Designing a minibinder against a bacterial NAD(P)-dependent oxidoreductase

The surface this binder covers is a β-strand of a bacterial NAD(P)-dependent oxidoreductase, together with the helices and loops around it. The starting design, a 93-residue minibinder, runs its first strand alongside the target strand and lays a helix over the neighboring surface. All structures and binding outcomes here are computed predictions, not measurements.

Target sequence: MSLNIKNKIVLITGASSGIGQAAAKQFAAKGIRLILTARRLERLEQLAAELKATYNVDVLSIQLDVRDKAQVKSMIQNLPEKWKEIDILLNNAGLALDSVPIQEGDIDHWDTMINTNIQGLLYMTREILPGMIKRNTGHIINIGSVER

Starting binder: MILYLERWTQTPDGLLLYAELMVVDDDDDDDFVDVTLKVRYIDIDDDDGKPKPKKTTRKYRIPRDDVRDLFLKYLEGVIDLILYLDEDDDDDD

A model of the two together, with the target as the first chain:
Amino acid sequence: MSLNIKNKIVLITGASSGIGQAAAKQFAAKGIRLILTARRLERLEQLAAELKATYNVDVLSIQLDVRDKAQVKSMIQNLPEKWKEIDILLNNAGLALDSVPIQEGDIDHWDTMINTNIQGLLYMTREILPGMIKRNTGHIINIGSVER
Amino acid sequence: MILYLERWTQTPDGLLLYAELMVVDDDDDDDFVDVTLKVRYIDIDDDDGKPKPKKTTRKYRIPRDDVRDLFLKYLEGVIDLILYLDEDDDDDD
Repeated sequence: MSLNIKNKIVLITGASSGIGQAAAKQFAAKGIRLILTARRLERLEQLAAELKATYNVDVLSIQLDVRDKAQVKSMIQNLPEKWKEIDILLNNAGLALDSVPIQEGDIDHWDTMINTNIQGLLYMTREILPGMIKRNTGHIINIGSVER
Repeated sequence: MILYLERWTQTPDGLLLYAELMVVDDDDDDDFVDVTLKVRYIDIDDDDGKPKPKKTTRKYRIPRDDVRDLFLKYLEGVIDLILYLDEDDDDDD
């Protein structure tokens, strides 16, 4: 029972701050091994060191821009053998737009939000889900934000 | 603002949605927000042990300052449920 929990792997996108960072702590407290991804590696490595010291769990930090489909594919394909069987994918990378009238919206900011929240989620899920299907096990947790 | 969390689980029947939390920020009330919890789950009947799909919807009005803590507690519950579900599968295999 406890041994199976300790062998489980969660991959968390957007892990360096906010809800992703809090989720990483929750998983680590349960003894789950973590793959932490975010665009900035320095904050990931700081979090990883904290989690290893506090919870005595394995942590792998990977710099990743989920908007880059080639980077996502390459990262998943090149995972070390002991990290390849991902049990839980937490799609948390994303951003919310400022609440402004649509005619005042920043079109580039809209593009960034869509590319991160929708395309990034799909890129990550498409690369990880085949392994879950083959093993007939896996869970995907999606966290999102929508402005009105 | 809508803040959203859902869980999908891989089964032999495909990728199924099992739980959904939605927080709706009411612009007319600075102190409170509306929270909708939609839960889909499989309930095991004590009499025959057969799985029975259930769906519940509950609505709450909570203080705005409590929203982040509620969201994180809900996530912790989802993690605990995942670990429970996977433990049973590992024991059988």

Edits are always to the binder, and target residues are labeled as such. Each mutant is made from the best design so far and compared with it, and its edits carry forward only where I say so.

1. The F71E+E76M mutant is predicted to compromise affinity for the target severely. Both edits sit in the binder helix, where F71 rests against target I19 and I143, while E76 only grazes target Q26 and K30. The mutant has no reliable binding pose. Putting a carboxylate against two isoleucines is the likelier problem, since it would shed water without finding a polar partner, but the edits aren't tested apart.

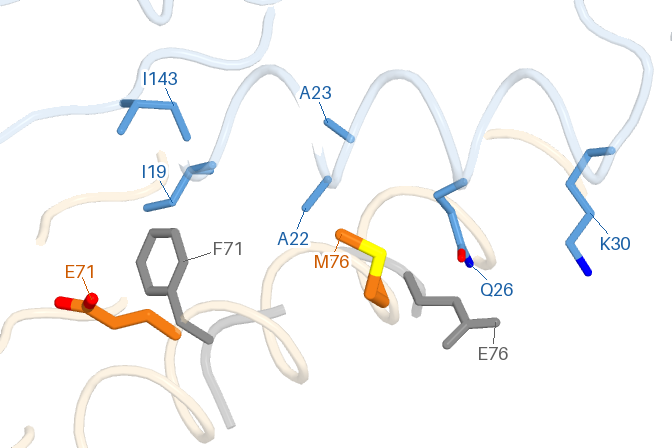
E76M and F71E near target I19, A22, A23, Q26, K30 and I143, with old side chains in gray, new ones in orange and target residues in blue. Throughout, dashed lines are the polar contacts of just the one model drawn; some don't hold up in repeat predictions, and the text doesn't count them.

2. For E6Y+L15F+E87Y against the target, the prediction is unfavorable. In the first strand, E6 pairs its backbone with target N142, whereas Y6 pairs with target I140, which suggests a slipped strand register. Y4 also loses its backbone bond to target G144, and L5 comes off target I141 and I143. In the second strand, F15 fails to keep the contacts of L15 with target L129 and I140. Y87 in the helix adds target L3 to its contact with target M1, apparently too little to compensate.

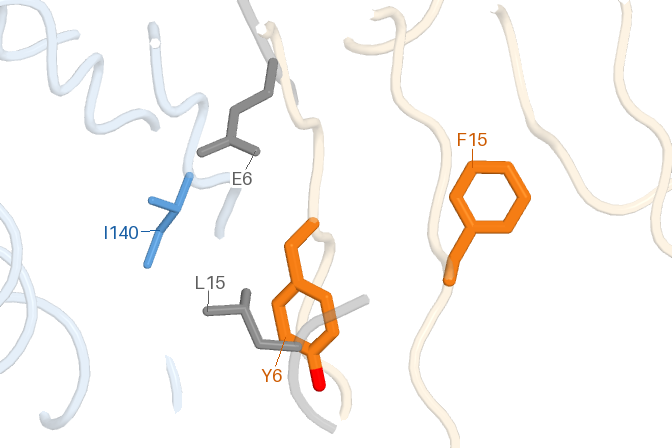
E6Y and L15F with target I140, the old binder overlaid on the new pose.

3. Predicted binding with T9L+L83S worsens sharply. T9 in the first strand hydrogen-bonds to target H139, and L83 in the helix nestles among target I5, K8, K30 and I32. The mutant can't be placed with any confidence. Leucine lacks the hydroxyl of T9 and serine lacks the hydrophobic bulk of L83, so either edit could be responsible.

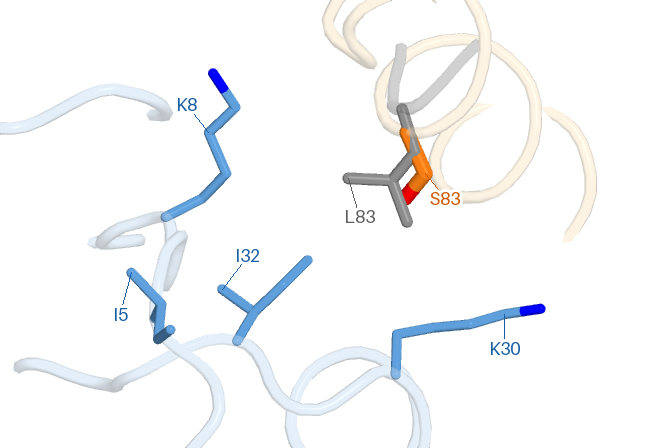
L83S among target I5, K8, K30 and I32.

4. The computed outcome of L15Y+V78K is a large loss of binding to the target. L15 in the second strand touches target L129 and I140, and V78 in the helix covers target I141. No dependable pose emerges after the edits. Both sites are nonpolar, so a buried lysine charge, a bulkier tyrosine or both may be hard to accommodate.

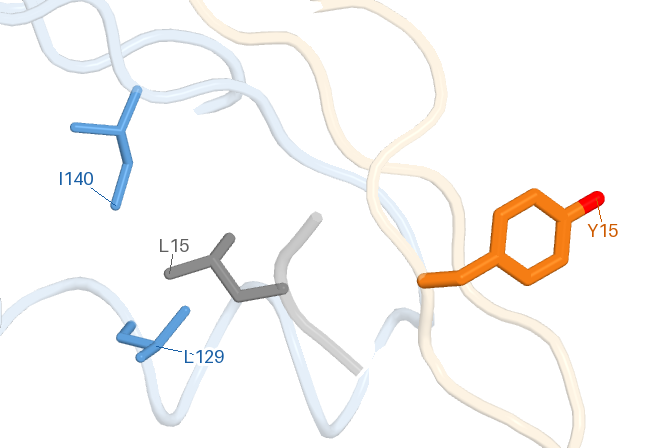
L15Y beside target L129 and I140, the mutant overlaid on the earlier design's pose.

5. Next is P12K+D89E. Predicted verdict: a gain. P12, in the loop after the first strand, lies against target N136, which K12 only brushes. In the helix, D89 has no lasting contact, while the longer E89 just reaches target T137. These light contacts don't explain the gain, though replacing proline does free the loop and supply a backbone NH. Both edits carry forward into the new best design so far.

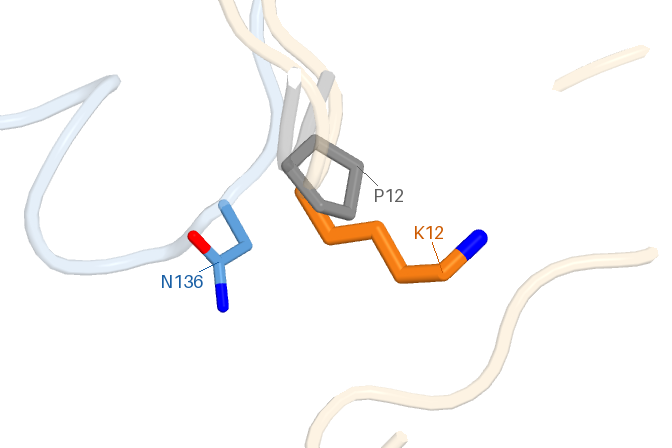
P12K next to target N136.

6. The L3I+I79M+D80E mutant is expected to compromise affinity badly. Beforehand, L3 in the first strand touches target S145, I79 in the helix sits against target Q26 and F27, and D80 forms a salt bridge with target K30. Afterward there is no trustworthy pose. Each edit keeps its chemical class, so shape or reach probably matters at one or more of these sites.

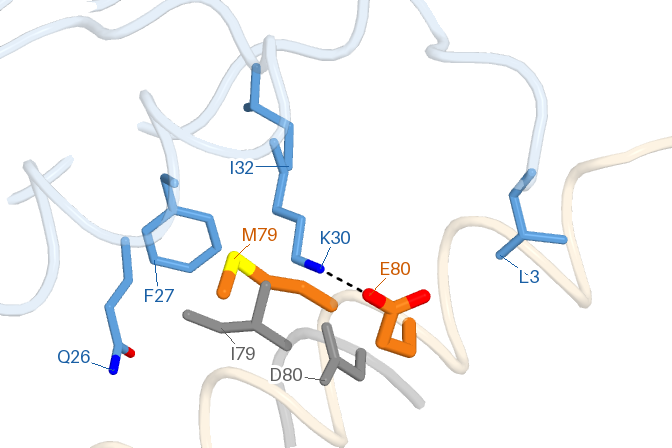
I79M and D80E with target L3, Q26, F27, K30 and I32.

7. For I2Q+Y4L, the prediction is strongly unfavorable. Both strand positions keep their backbone bonds, to target V146 and G144 respectively, and Q2 even adds packing against target V146 and R148. But L4 loses the packing that Y4 makes with target I143 and G144, and farther along Q10 lets go of target M132, I133 and T137. Backbone pairing alone seems insufficient to seat this strand well.

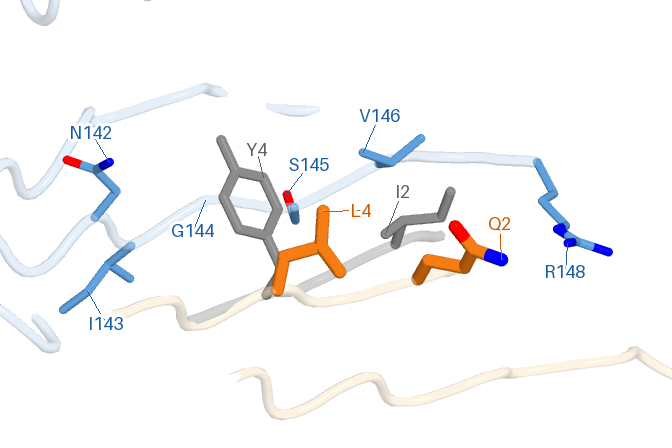
I2Q and Y4L along target N142 through V146 and R148.

8. Modelled binding with E76D+L83R worsens greatly. In the helix, position 76 trades a backbone hydrogen bond with target Q26 for a salt bridge with target K30. R83 still touches target K30 and I32, but loses target I5 and brings a positive charge close to that lysine, a plausible source of repulsion. The strand contacts change too: R7 and W8 gain some, while Q10 loses packing against target M132, T137 and G138.

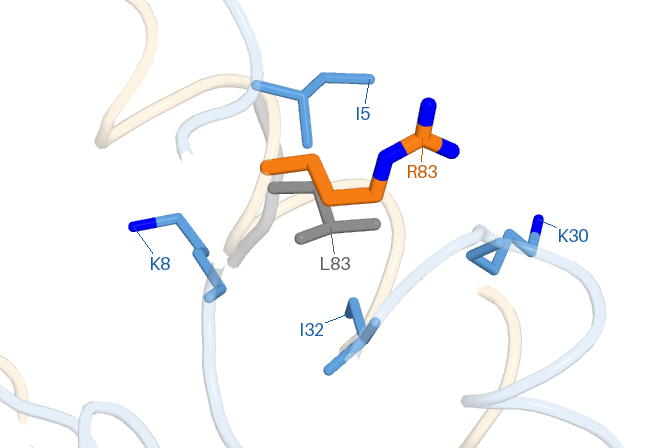
L83R with target I5, K8, K30 and I32.

9. The predicted outcome of L5I+Q10F is a loss of binding. In the first strand, L5 spans target I141 and I143, but I5 reaches only the latter. F10 keeps the backbone bond to target G138, while its packing moves from target M132, I133, T137 and G138 over to target L129 and I140. K12 gains contact with target N136, but L15 loses target L129 and L75 loses target I141. Thinner coverage of target I141 may contribute, though neither edit can be blamed alone.

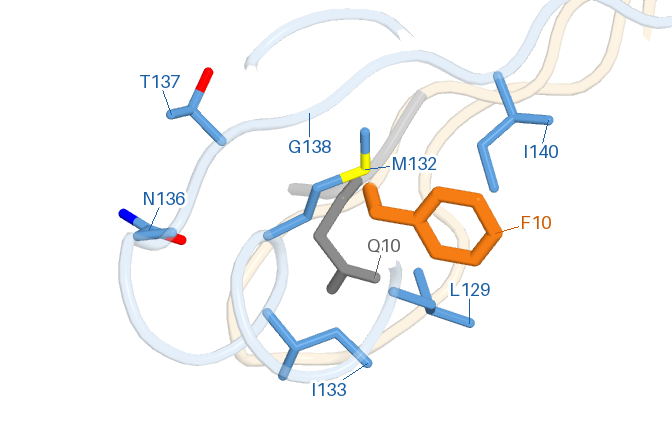
Q10F amid target L129, M132, I133, N136, T137, G138 and I140.

10. Next is I2T+R7L+Q10F. Predicted verdict: a gain. All three sit in the first strand. T2 preserves the backbone bond to target V146, and L7, like R7, only skims target H139 and I140, now brushing target I141 too. F10 stays bonded to target G138 and settles on target L129 and I133, a hydrophobic pair that should suit an aromatic ring. L15 and L75 lose the same contacts as in mutant 9, so those losses don't decide the outcome. Since both mutants have Q10F, the difference presumably lies in keeping L5 or adding T2 and L7. All three edits carry forward.

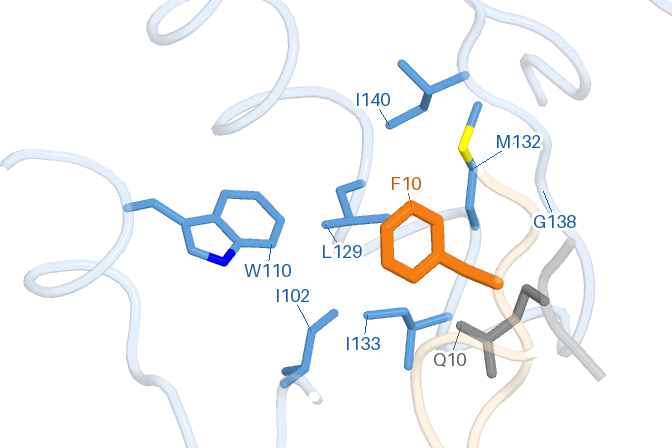
Q10F with target I102, W110, L129, M132, I133, G138 and I140.

11. The L5I+T9S mutant is predicted to leave affinity about where it is. Binder I5 again touches target I143 without reaching target I141, and F71 slips off target I143. S9 keeps the hydrogen bond to target H139 but gives up the packing of threonine, which suggests the hydroxyl is the useful part. L5I appears tolerable in this setting, but neither edit is kept.

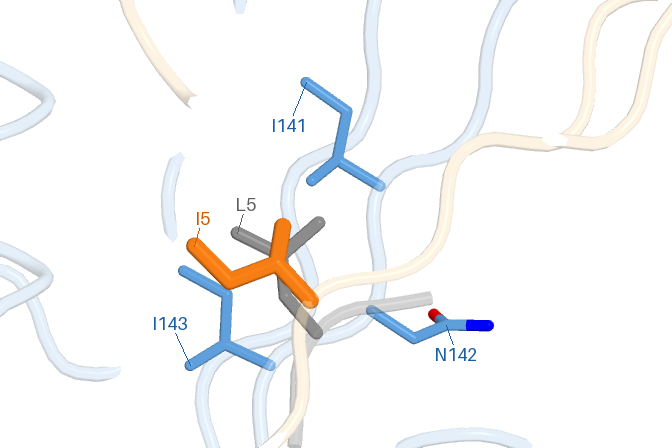
L5I beside target I141, N142 and I143.

12. For L72I+D80L+L83F, the computed effect is strongly unfavorable. Along the helix, I72 swaps a backbone hydrogen bond with target Q26 for packing against target I19, A22, A23 and Q26. L80 can't form the salt bridge to target K30, and F83 leaves that lysine while adding target I5 and I88. L75 moves from target A23 and Q26 to target F27 and L90, and F10 loses its backbone bond to target G138. My reading is that the extra hydrophobic contact doesn't repay the polar bonds it displaces.

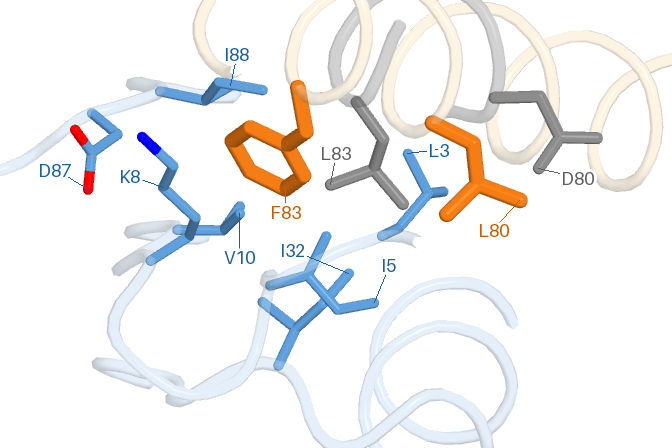
L83F and D80L near target L3, I5, K8, V10, I32, D87 and I88.

13. Predicted binding with R40S+L75Y worsens drastically. R40, in the third strand, has no consistent contact with the target, while L75 faces target A23 and Q26 from the binder helix. The mutant finds no convincing pose. Tyrosine may be too large for the space between the helices, although R40S could also affect the binder's own fold.

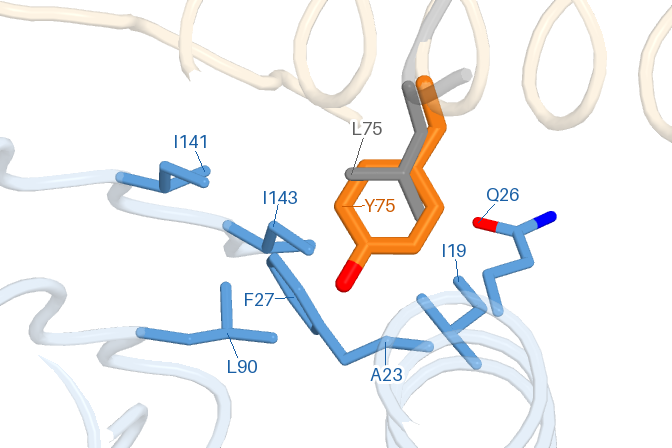
L75Y with target I19, A23, Q26, F27, L90, I141 and I143.

14. The modelled outcome of T9S+D86I is a gain in binding. S9 retains the hydrogen bond to target H139. In the helix, D86 makes a salt bridge with target K8 and a hydrogen bond to target H139. I86 gives up both bonds, stays against those residues and adds target I5 and I88, so this site seems to suit a branched hydrophobic side chain. Nearby, E89 and D90 gain hydrogen bonds to target T137 and N4 respectively, while L72 and L75 loosen from target Q26. T9S also appears in the neutral mutant 11, which points toward D86I without isolating it. Both edits carry forward.

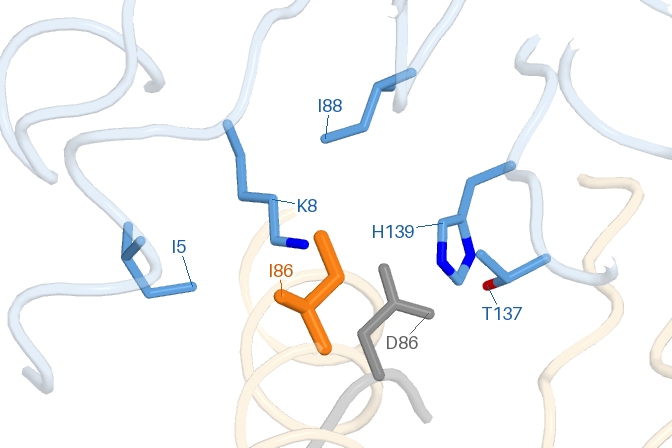
D86I among target I5, K8, I88, T137 and H139.

15. The S9N+K12Y mutant is predicted to compromise affinity heavily. N9 touches target H139 but loses the hydrogen bond that serine and threonine both make. In the best design so far, K12 pairs its backbone with target N136 and lies against target N136 and T137, whereas Y12 keeps only the packing with target N136. Contacts also weaken between E6 and target N142 and between F10 and target M132, so the disturbance seems to spread along the strand.

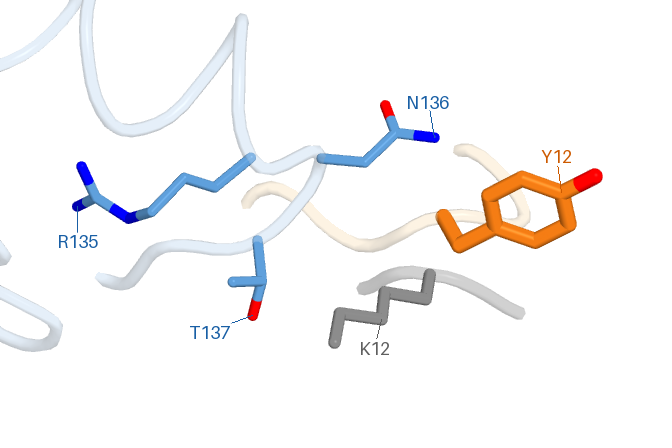
K12Y next to target R135, N136 and T137.

16. For Y4H+E6R+L72Y, the prediction is very unfavorable. The pose shifts and the strand pairing slides by two residues: binder position 6 moves from target N142 to G144, position 4 from target G144 to V146, and T2 from target V146 to R148. L7 takes over from L5 against target I141 and I143. In the helix, Y72 presses on target G18 and A22, where L72 only grazes target A22 and Q26. As in mutant 2, replacing E6 accompanies a changed register, though other edits come with it both times.

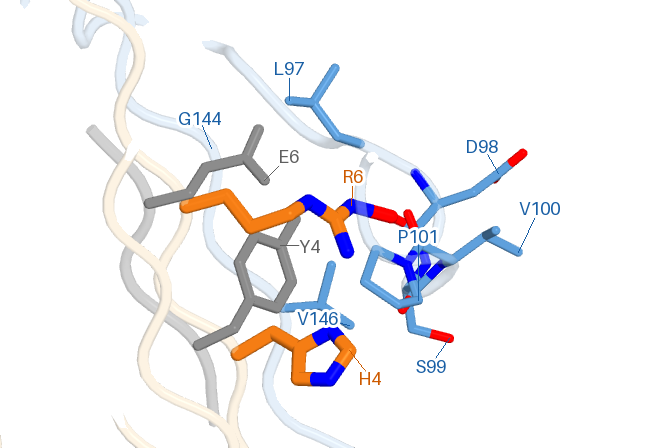
E6R and Y4H with target L97 through P101, G144 and V146, the old binder overlaid on the new pose.

17. Computed binding with E6I+L7I worsens markedly. I6 keeps the backbone pairing with target N142 but loses the additional hydrogen bond and packing that E6 makes there. I7 sits more firmly on target I141 than L7 does, yet V78 loses that same residue, Y4 loses target I143 and K12 loses target T137. A polar partner probably suits target N142 better, and I7 may merely compete with the binder's own helix.

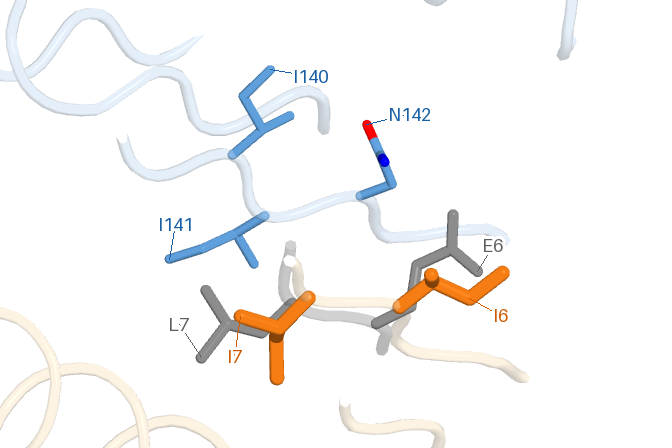
E6I and L7I along target I140, I141 and N142.

18. The expected outcome of L3M+I82Y is a large loss of binding. L3 in the first strand touches target S145, and I82 in the helix fits among target I88, H139 and I141. The mutant's placement is too uncertain to read contacts from. Crowding by the tyrosine ring is a reasonable guess, but L3M may contribute as well.

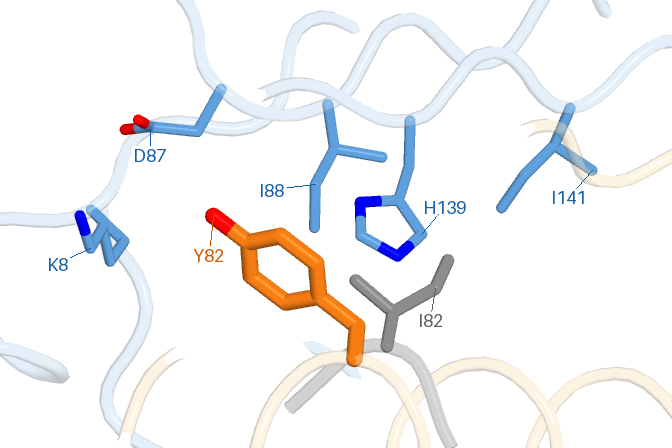
I82Y with target K8, D87, I88, H139 and I141.

The best design overall is mutant 14, which carries I2T+R7L+T9S+Q10F+P12K+D86I+D89E relative to the start. It is predicted to bind far better than the starting design, and its interface is modelled with confidence.

Final binder: MTLYLELWSFTKDGLLLYAELMVVDDDDDDDFVDVTLKVRYIDIDDDDGKPKPKKTTRKYRIPRDDVRDLFLKYLEGVIDLILYLIEDEDDDD

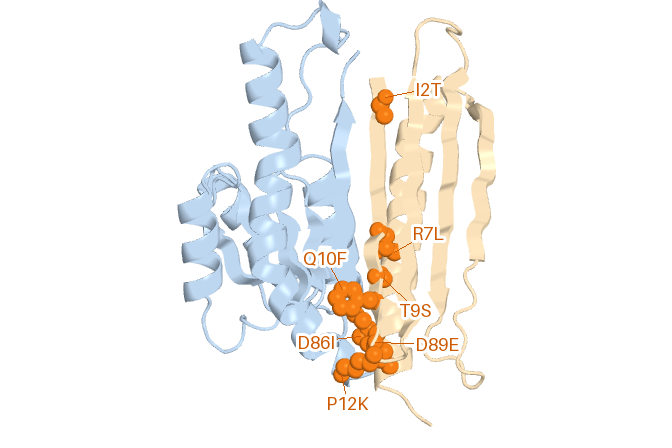
The whole final complex, with the target in pale blue, the binder in pale orange and side chains that differ from the start as orange spheres.

So what does this target want? The predictions favor a strand held in register, with binder positions 2, 4, 6, 8, 10 and 12 pairing their backbones with target V146, G144, N142, I140, G138 and N136. Along it, they favor tyrosine at 4, an aliphatic residue at 5 against target I143, glutamate at 6 for target N142, and a small hydroxyl side chain at 9 for target H139. Phenylalanine at 10 does well in company with T2 and L7, as does lysine at 12 with E89.

On the binder helix, the predictions favor a closely fitted hydrophobic face: F71 against target I19 and I143, followed by aliphatic residues at 75, 78, 79, 82, 83 and 86. Acidic residues suit the rim, with D80 meeting target K30, E89 meeting target T137, and D90 meeting target N4 and K8.

Every mutant combines edits, so the cautions for individual positions are inferences. The predictions disfavor charges at binder positions 71, 78 and 83, tyrosine at 75 or 82, and giving up the polar bonds at 6, 9 or 80. They also argue against added hydrophobic contact when it comes with a slipped strand or lost backbone pairing.